A nanobody against a NIPSNAP domain-containing protein from Bacillales

The surface covered by the nanobody on this NIPSNAP domain-containing protein from Bacillales was formed by strands and neighboring helices. It presented exposed backbone and a mixture of charged, polar and hydrophobic side chains.

Target sequence: MIYRRKTYRILPEKYEEFNRFFHQYLLPNQRKHGAKLVGRWVTENRDEIVAIWEYQDMRHYEEIEEKIRRDDLHSQAQQRRQELGELVIESRQDFMTATGTYHGARRGKP

Starting binder sequence: AVQLQASGGGFVQPGGSLRLSCAASGFTGILNMMGWFRQAPGKEREFVSAIYLEFDSTYYADSVKGRFTISRDNSKNTVYLQMNSLRAEDTATYYCAAARNFRLGNLTRFDYWGQGTQVTVSS

Structure prediction before any mutation:
């Protein structure tokens, strides 16, 4: 398993618009093609968004991304995507592997 | 490992056009940005244009806005720079570059560089 961390730095006043686009276009397309969202968070000041996605390996990630780019949802969102890209001050992506096996105190319990 | 191959340079008269191509190979799925820089003899390398691959947003240096257009092939890891209304001052070696990260207006964010292709604009 590998993990892709996406970080976006944005203007706080644009957070709602950015988040709406994600839920309307990006997430449905990602889920349709098998991307697994571990979690997505925003900082207290609403100026930074972090998402973590899980993939089998880099090839699996690249296959999913290719399918997403060919999907009608991607084409339908073209203008909105370009407008929102102008709102992004910085974005980073990192590919990570687990440092071990971890679980919380409630894991496997009701 | 990502490799970049730039092509399409040449000699052209003022007012003419050229189209540069940059093909990326290797593990290109890690790329978030691709773009073009240029360097004339005796000058520092300068930003020309880039495309933010995730959102398809395009960026241009002021000196080329309205004359140059960056674009990308959806089915390929290839970007193009269409250069119109060329001027003598556009004469330079043009370099394709790519980055894993996007940062607005920061030249030091490009991680991968291709070999240059020469563009010469002269009467």
């Amino acid at each position: 398993m590998i993990y892709r961390r996406k970080t976006y730095r944005i203007l706080p006043e644009k957070y709602e618009e950015f988040n709406r686009f994600f839920h309307q276009y990006l997430l449905p397309n990602q889920r349709k093609h098998g991307a697994k969202l571990v979690g997505r968070w925003v900082t207290e000041n609403r100026d930074e968004i972090v998402a973590i996605w899980e993939y089998q390996d880099m090839r699996h990630y690249e296959e999913i991304e290719e399918k997403i780019r060919r999907d009608d949802l991607h084409s339908q969102a073209q203008q909105r995507r370009q407008e929102l890209g102008e709102l992004v001050i910085e974005s980073r992506q990192d590919f990570m592997t687990a440092t071990g096996t971890y679980h919380g105190a409630r894991r496997g319990k009701p | 490992a990502v490799q970049l191959q730039a092509s399409g340079g040449g000699f052209v008269q003022p007012g003419g056009s050229l189209r540069l191509s940059c093909a990326a190979s290797g593990f290109t799925g890690i790329l978030n940005m691709m773009g073009w820089f240029r360097q004339a003899p005796g000058k520092e390398r300068e930003f020309v244009s880039a495309i933010y691959l995730e959102f398809d947003s395009t960026y241009y240096a002021d000196s080329v806005k309205g004359r140059f257009t960056i674009s990308r092939d959806n089915s390929k890891n290839t970007v193009y720079l269409q250069m119109n209304s060329l001027r003598a001052e556009d004469t330079a070696t043009y370099y394709c570059a790519a980055a894993r990260n996007f940062r607005l207006g920061n030249l030091t964010r490009f991680d991968y560089w291709g070999q240059g292709t020469q563009v010469t604009v002269s009467s």

All structures were modeled, and every effect on binding was predicted rather than measured. Residues were numbered sequentially along each chain, not by an antibody scheme. Each round began from the best design so far, and its swaps were dropped unless described as kept.

Round 1 made the swap E54L in CDR2, where the glutamate formed a salt bridge with target K6 and both hydrogen-bonded to and lay against target Y8. The predicted strength of binding shrank sharply. The variant could not be placed reliably on the target, so its contacts were unknown. Leucine can supply neither the charge nor the hydrogen bond, which probably accounted for the loss.

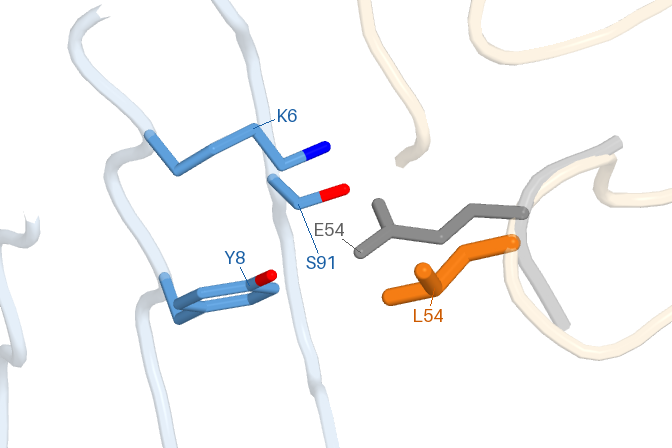
E54L is shown with the old side chain in gray, the new one in orange, and target K6, Y8 and S91 in blue. In every panel, a dashed line is a polar contact in that particular model; the text goes by what most predictions agree on, which may be fewer bonds.

Round 2 examined N32D in CDR1, replacing an asparagine that hydrogen-bonded to target S91. The prediction was essentially no change in binding. Aspartate held that bond and added a salt bridge to target K6, but binder Y52 and F55 lost some packing, which may have offset the new ion pair.

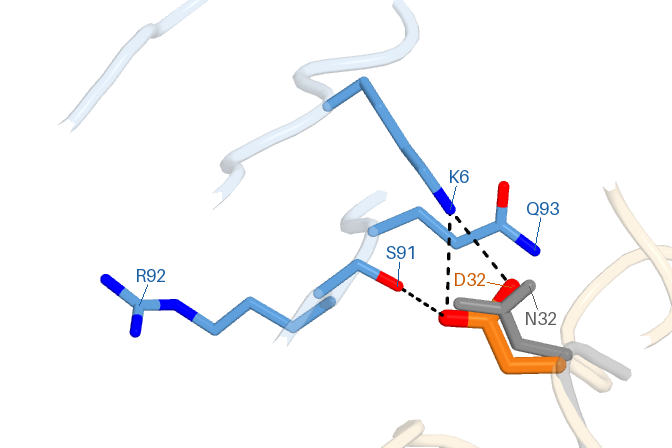
N32D is shown with target K6, S91, R92 and Q93.

Round 3 introduced T28N at a CDR1 position that only grazed target E62. The variant was predicted to engage the target about as strongly as the starting design. Asparagine made the same marginal contact, suggesting that neither small polar residue contributed much there.

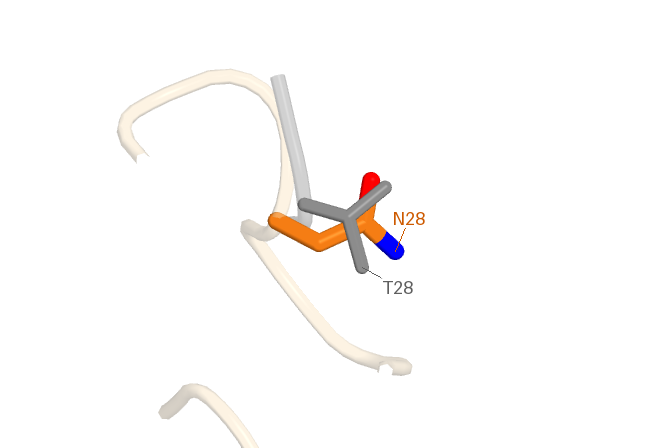
T28N is shown with no target residue close enough to be drawn.

Round 4 made N101I in CDR3, where the asparagine rested against target R92 and hydrogen-bonded to the backbone of target Q93. The computed strength of binding grew, and the swap was kept. Isoleucine gave up the hydrogen bond but packed against both E90 and R92 of the target, whose side chains have nonpolar stems that plausibly suited it. CDR1 contacts also shifted, with binder F27 settling onto target M58 and F95 as binder G29 and I30 lost interactions.

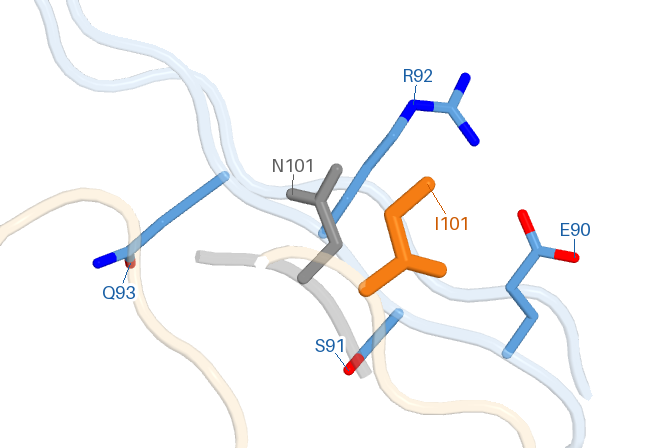
N101I is shown with target E90, S91, R92 and Q93.

Round 5 looked at S57T in CDR2, where the serine hydrogen-bonded to the backbone of target Q82. No appreciable effect on binding was predicted. Threonine preserved the bond and also touched target G85. With the hydroxyl retained, the extra methyl group apparently added little.

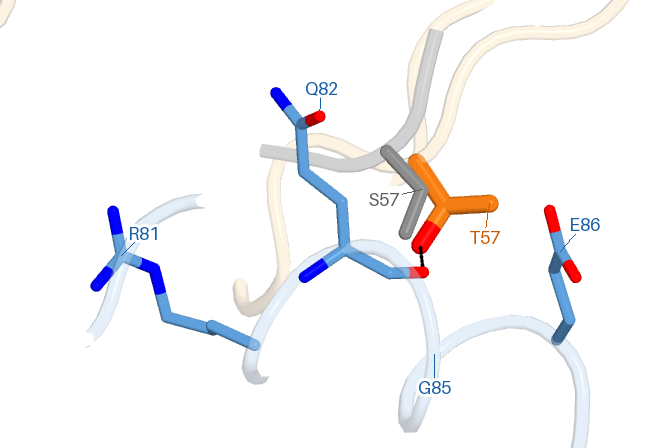
S57T is shown with target R81, Q82, G85 and E86.

In round 6, R103M replaced a CDR3 arginine that lay against target E90 and formed a salt bridge with it. The modeled variant bound about as strongly as the best design so far. Methionine retained the packing without the charge, so the salt bridge seemed dispensable, as ion pairs competing with water often are.

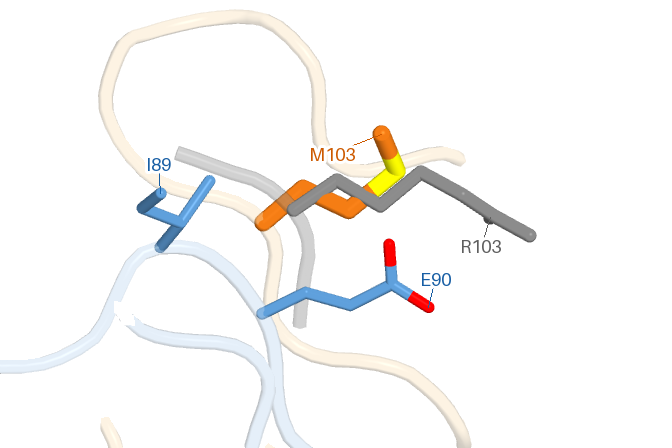
R103M is shown with target I89 and E90.

Round 7 made F102Q in CDR3. The phenylalanine packed against target V88, while its backbone hydrogen-bonded to that of target S91. Predicted binding strength fell. Glutamine maintained the backbone pairing and added a hydrogen bond to S91, but the V88 contact disappeared, as did the packing of binder F27. A polar bond was apparently poor compensation for a ring covering a hydrophobic residue.

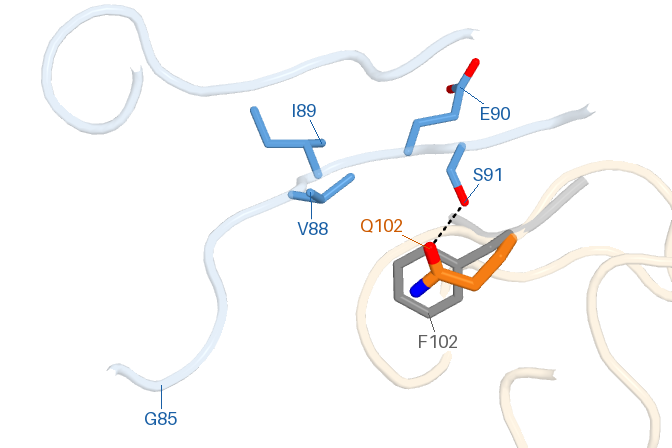
F102Q is shown with target V88, I89, E90 and S91.

Round 8 tested Y52I in CDR2, where the tyrosine touched target G85 and V88 and hydrogen-bonded to target S91. The prediction was reduced binding. Isoleucine made no lasting contact with the target, and nearby binder F55 changed partners. The shorter side chain probably could not span the gap, and it had no hydroxyl to offer S91.

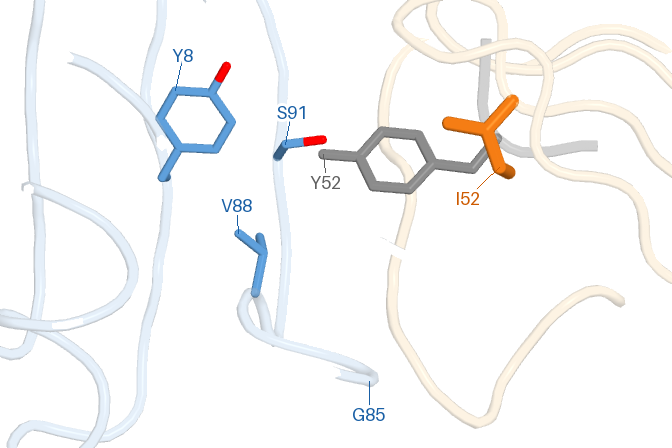
Y52I is shown with target Y8, G85, V88 and S91.

In round 9, I101V shortened the isoleucine lying against target E90 and R92. The variant was expected to hold the target about as firmly as the best design so far. Valine reached both residues, although binder F27 left target M58 and F95. This suggested that the gain in round 4 owed more to a branched nonpolar residue at position 101 than to the F27 contacts.

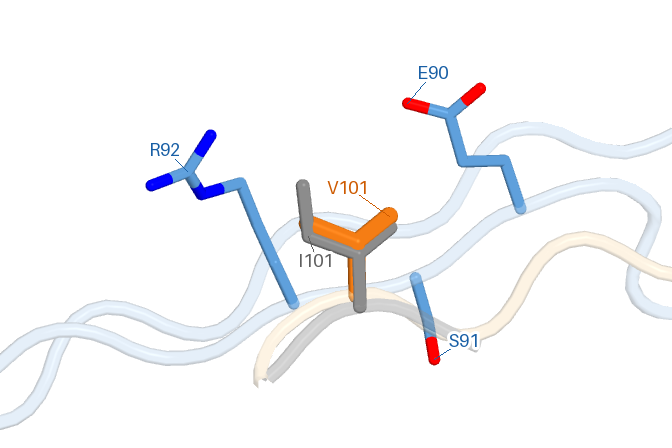
I101V is shown with target E90, S91 and R92.

Round 10 made D56T in CDR2. The aspartate formed salt bridges with target R69 and R81, and its backbone hydrogen-bonded to target Q82. The predicted strength of binding persisted. Threonine exchanged those contacts for a hydrogen bond to target Q78, while binder S57 picked up R81. This polar helical surface seemed to allow several comparable arrangements.

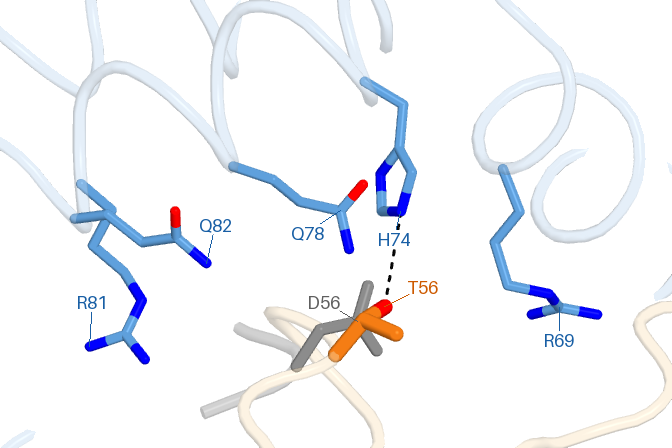
D56T is shown with target R69, H74, Q78, R81 and Q82.

Round 11 examined I30F in CDR1, where the isoleucine only brushed target Q93 and F95. Binding was predicted to stay about level. The new ring packed against F95, but binder F27 lost its hold on target M58 and F95, so one aromatic contact may simply have replaced another.

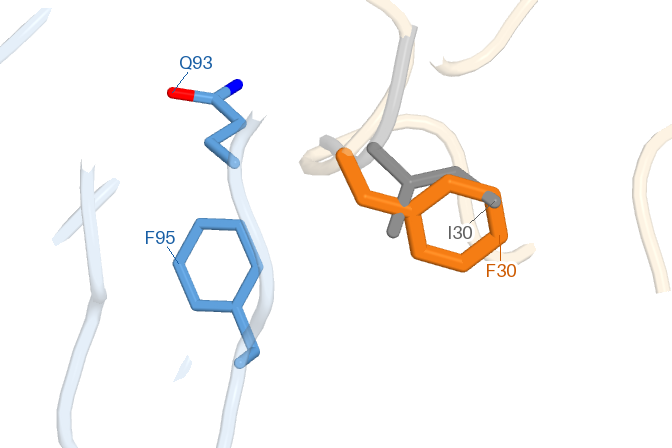
I30F is shown with target Q93 and F95.

In round 12, N32E replaced the asparagine that hydrogen-bonded to the side chain and backbone of target S91. The variant was predicted to engage the target more strongly than the best design so far, and the swap was kept alongside N101I. Glutamate formed a salt bridge with target K6, hydrogen-bonded to S91, and packed along target S91 and R92. Aspartate had also reached K6 in the starting design without benefit, so glutamate's extra methylene probably mattered, letting it combine the ion pair with packing.

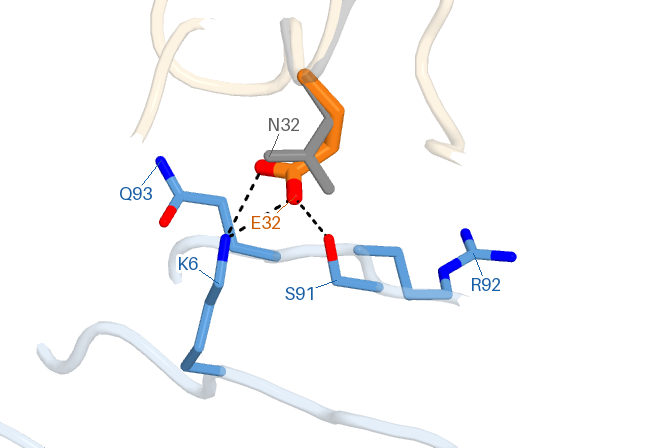
N32E is shown with target K6, S91, R92 and Q93.

Round 13 combined G29P/D56L. The glycine backbone hydrogen-bonded to target Q93, and the aspartate by then hydrogen-bonded to target H74. Computed binding strength held steady. Proline preserved the backbone bond and nestled against target M58, Y61 and F95, while leucine leaned on target Q78. The contacts did not explain why the added packing brought no gain, and opposing effects of the two swaps remained possible.

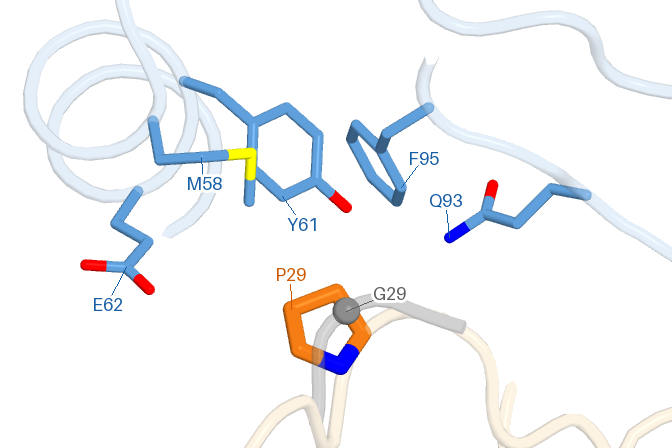
G29P is shown with target M58, Y61, E62, Q93 and F95.

Round 14 looked at R103S, removing the arginine that packed and paired its charge with target E90. The prediction was little or no effect on binding. Serine scarcely reached target I89 and E90, while binder F102 gained contact with I89. Neither charge nor length appeared necessary at position 103.

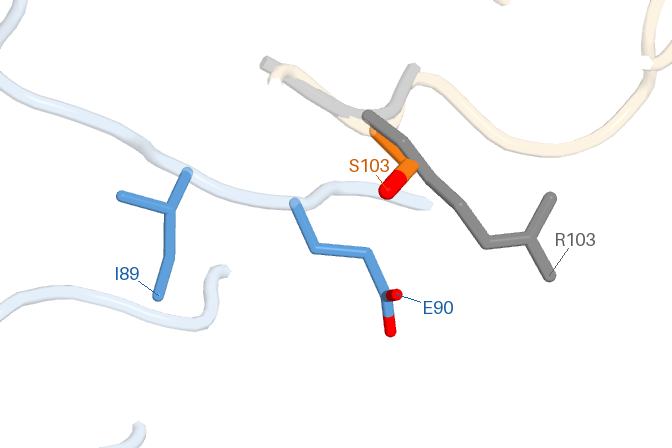
R103S is shown with target I89 and E90.

Round 15 introduced F102W/R103I. The phenylalanine touched target V88 and E90 and paired with the backbone of target S91, while the arginine formed its salt bridge with E90. In the model, the variant bound about as strongly as the best design so far. Tryptophan preserved the phenylalanine's contacts and extended to target I89, whereas isoleucine made only glancing contact. Position 102 thus seemed to have room for a larger aromatic ring, at least in this pairing.

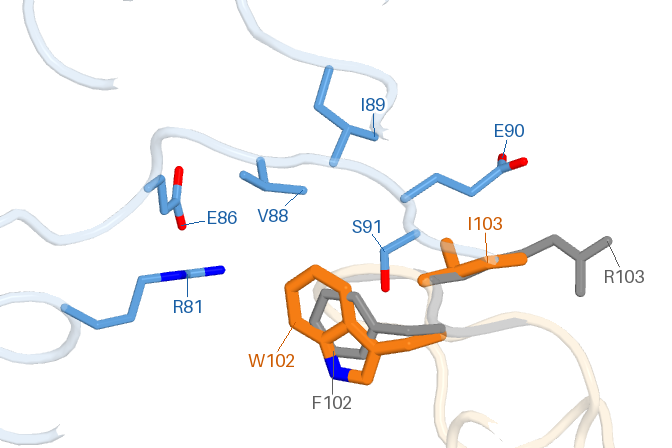
F102W/R103I is shown with target V88, I89, E90 and S91.

Round 16 made S57D/F110M. The serine hydrogen-bonded to target R81, and the CDR3 phenylalanine had no persistent target contact. The predicted strength of binding grew, and both swaps were kept. Aspartate formed a salt bridge with R81, while methionine likewise made no stable contact. Elsewhere, binder I30 gained packing against target F95, and binder Y52 against target S91. The ion pair was a plausible contributor, but neither swap was tested alone, so the gain could be assigned only to the pair.

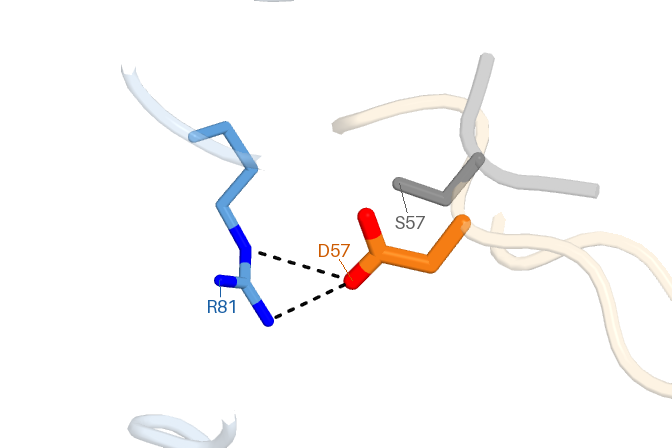
S57D is shown with target R81.

Round 17 tested E32D/E54R. Both glutamates formed salt bridges with target K6, the first also contacting target S91 and R92 and the second target Y8. The prediction was weaker binding. Aspartate still bridged to K6, and arginine still hydrogen-bonded to Y8, but the arginine lay against K6 and brought its positive charge near target R4. Charge reversal beside this basic patch was a likely cost, although it could not be separated from the shortening at position 32.

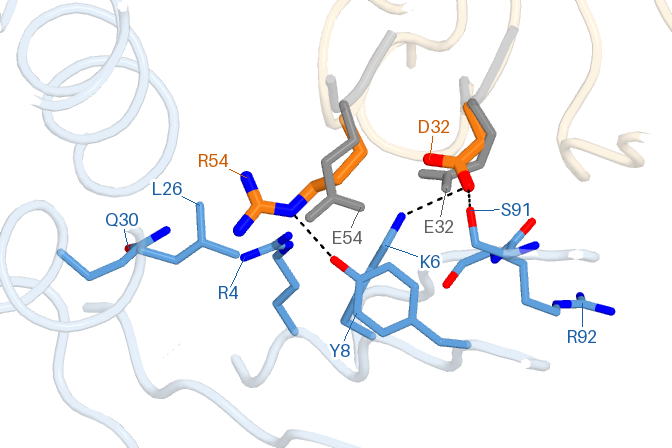
E32D/E54R is shown with target R4, K6, Y8, S91 and R92.

In round 18, E32F/R103S replaced the glutamate that engaged target K6, S91 and R92 and the arginine resting on target E90. The variant was predicted to bind far less strongly than the best design so far. Phenylalanine packed against target K6, S91, R92 and Q93 but lost the salt bridge and hydrogen bond, while serine touched and hydrogen-bonded to E90. Since R103S alone had been neutral in an earlier design, the likelier cause was a nonpolar ring covering polar groups without satisfying them.

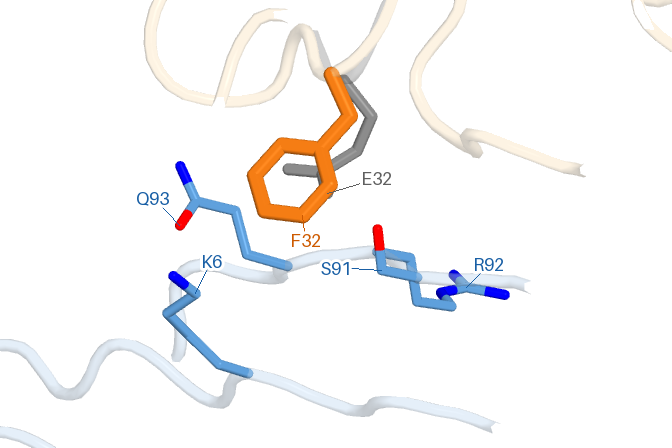
E32F is shown with target K6, S91, R92 and Q93.

The best design overall came from round 16 and carried N32E/S57D/N101I/F110M. It was predicted to bind far better than the starting design, and its interface was modeled with confidence.

Final binder sequence: AVQLQASGGGFVQPGGSLRLSCAASGFTGILEMMGWFRQAPGKEREFVSAIYLEFDDTYYADSVKGRFTISRDNSKNTVYLQMNSLRAEDTATYYCAAARIFRLGNLTRMDYWGQGTQVTVSS

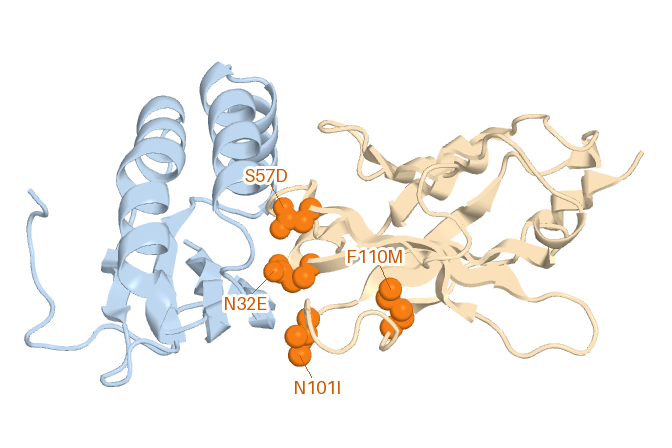
The final complex is shown with the target in pale blue, the binder in pale orange, and the side chains that differ from the start as orange spheres.

Taken together, the predictions favored a binder that met target K6 with glutamates at positions 32 and 54, which also hydrogen-bonded to target S91 and Y8, respectively. They favored tyrosine at binder position 52 to reach S91, a branched nonpolar residue at 101 against target R92, and an aromatic ring at 102 over target V88. Aspartate at binder position 57, facing target R81, was favored in company with methionine at 110. In the final model, the backbones of binder F102 and L104 paired with the target strand at S91 and I89, and binder F55 lay against target F18, F21 and L26, although F55 and L104 were never varied.

Binder positions 28, 29, 30, 56 and 103 tolerated the swaps tried without a predicted gain. The predictions argued against a nonpolar residue at 54, a shorter aliphatic one at 52 and a polar replacement for the ring at 102. On the less direct evidence of paired swaps, they also disfavored a positive charge at 54 and a bulky hydrophobic side chain at 32.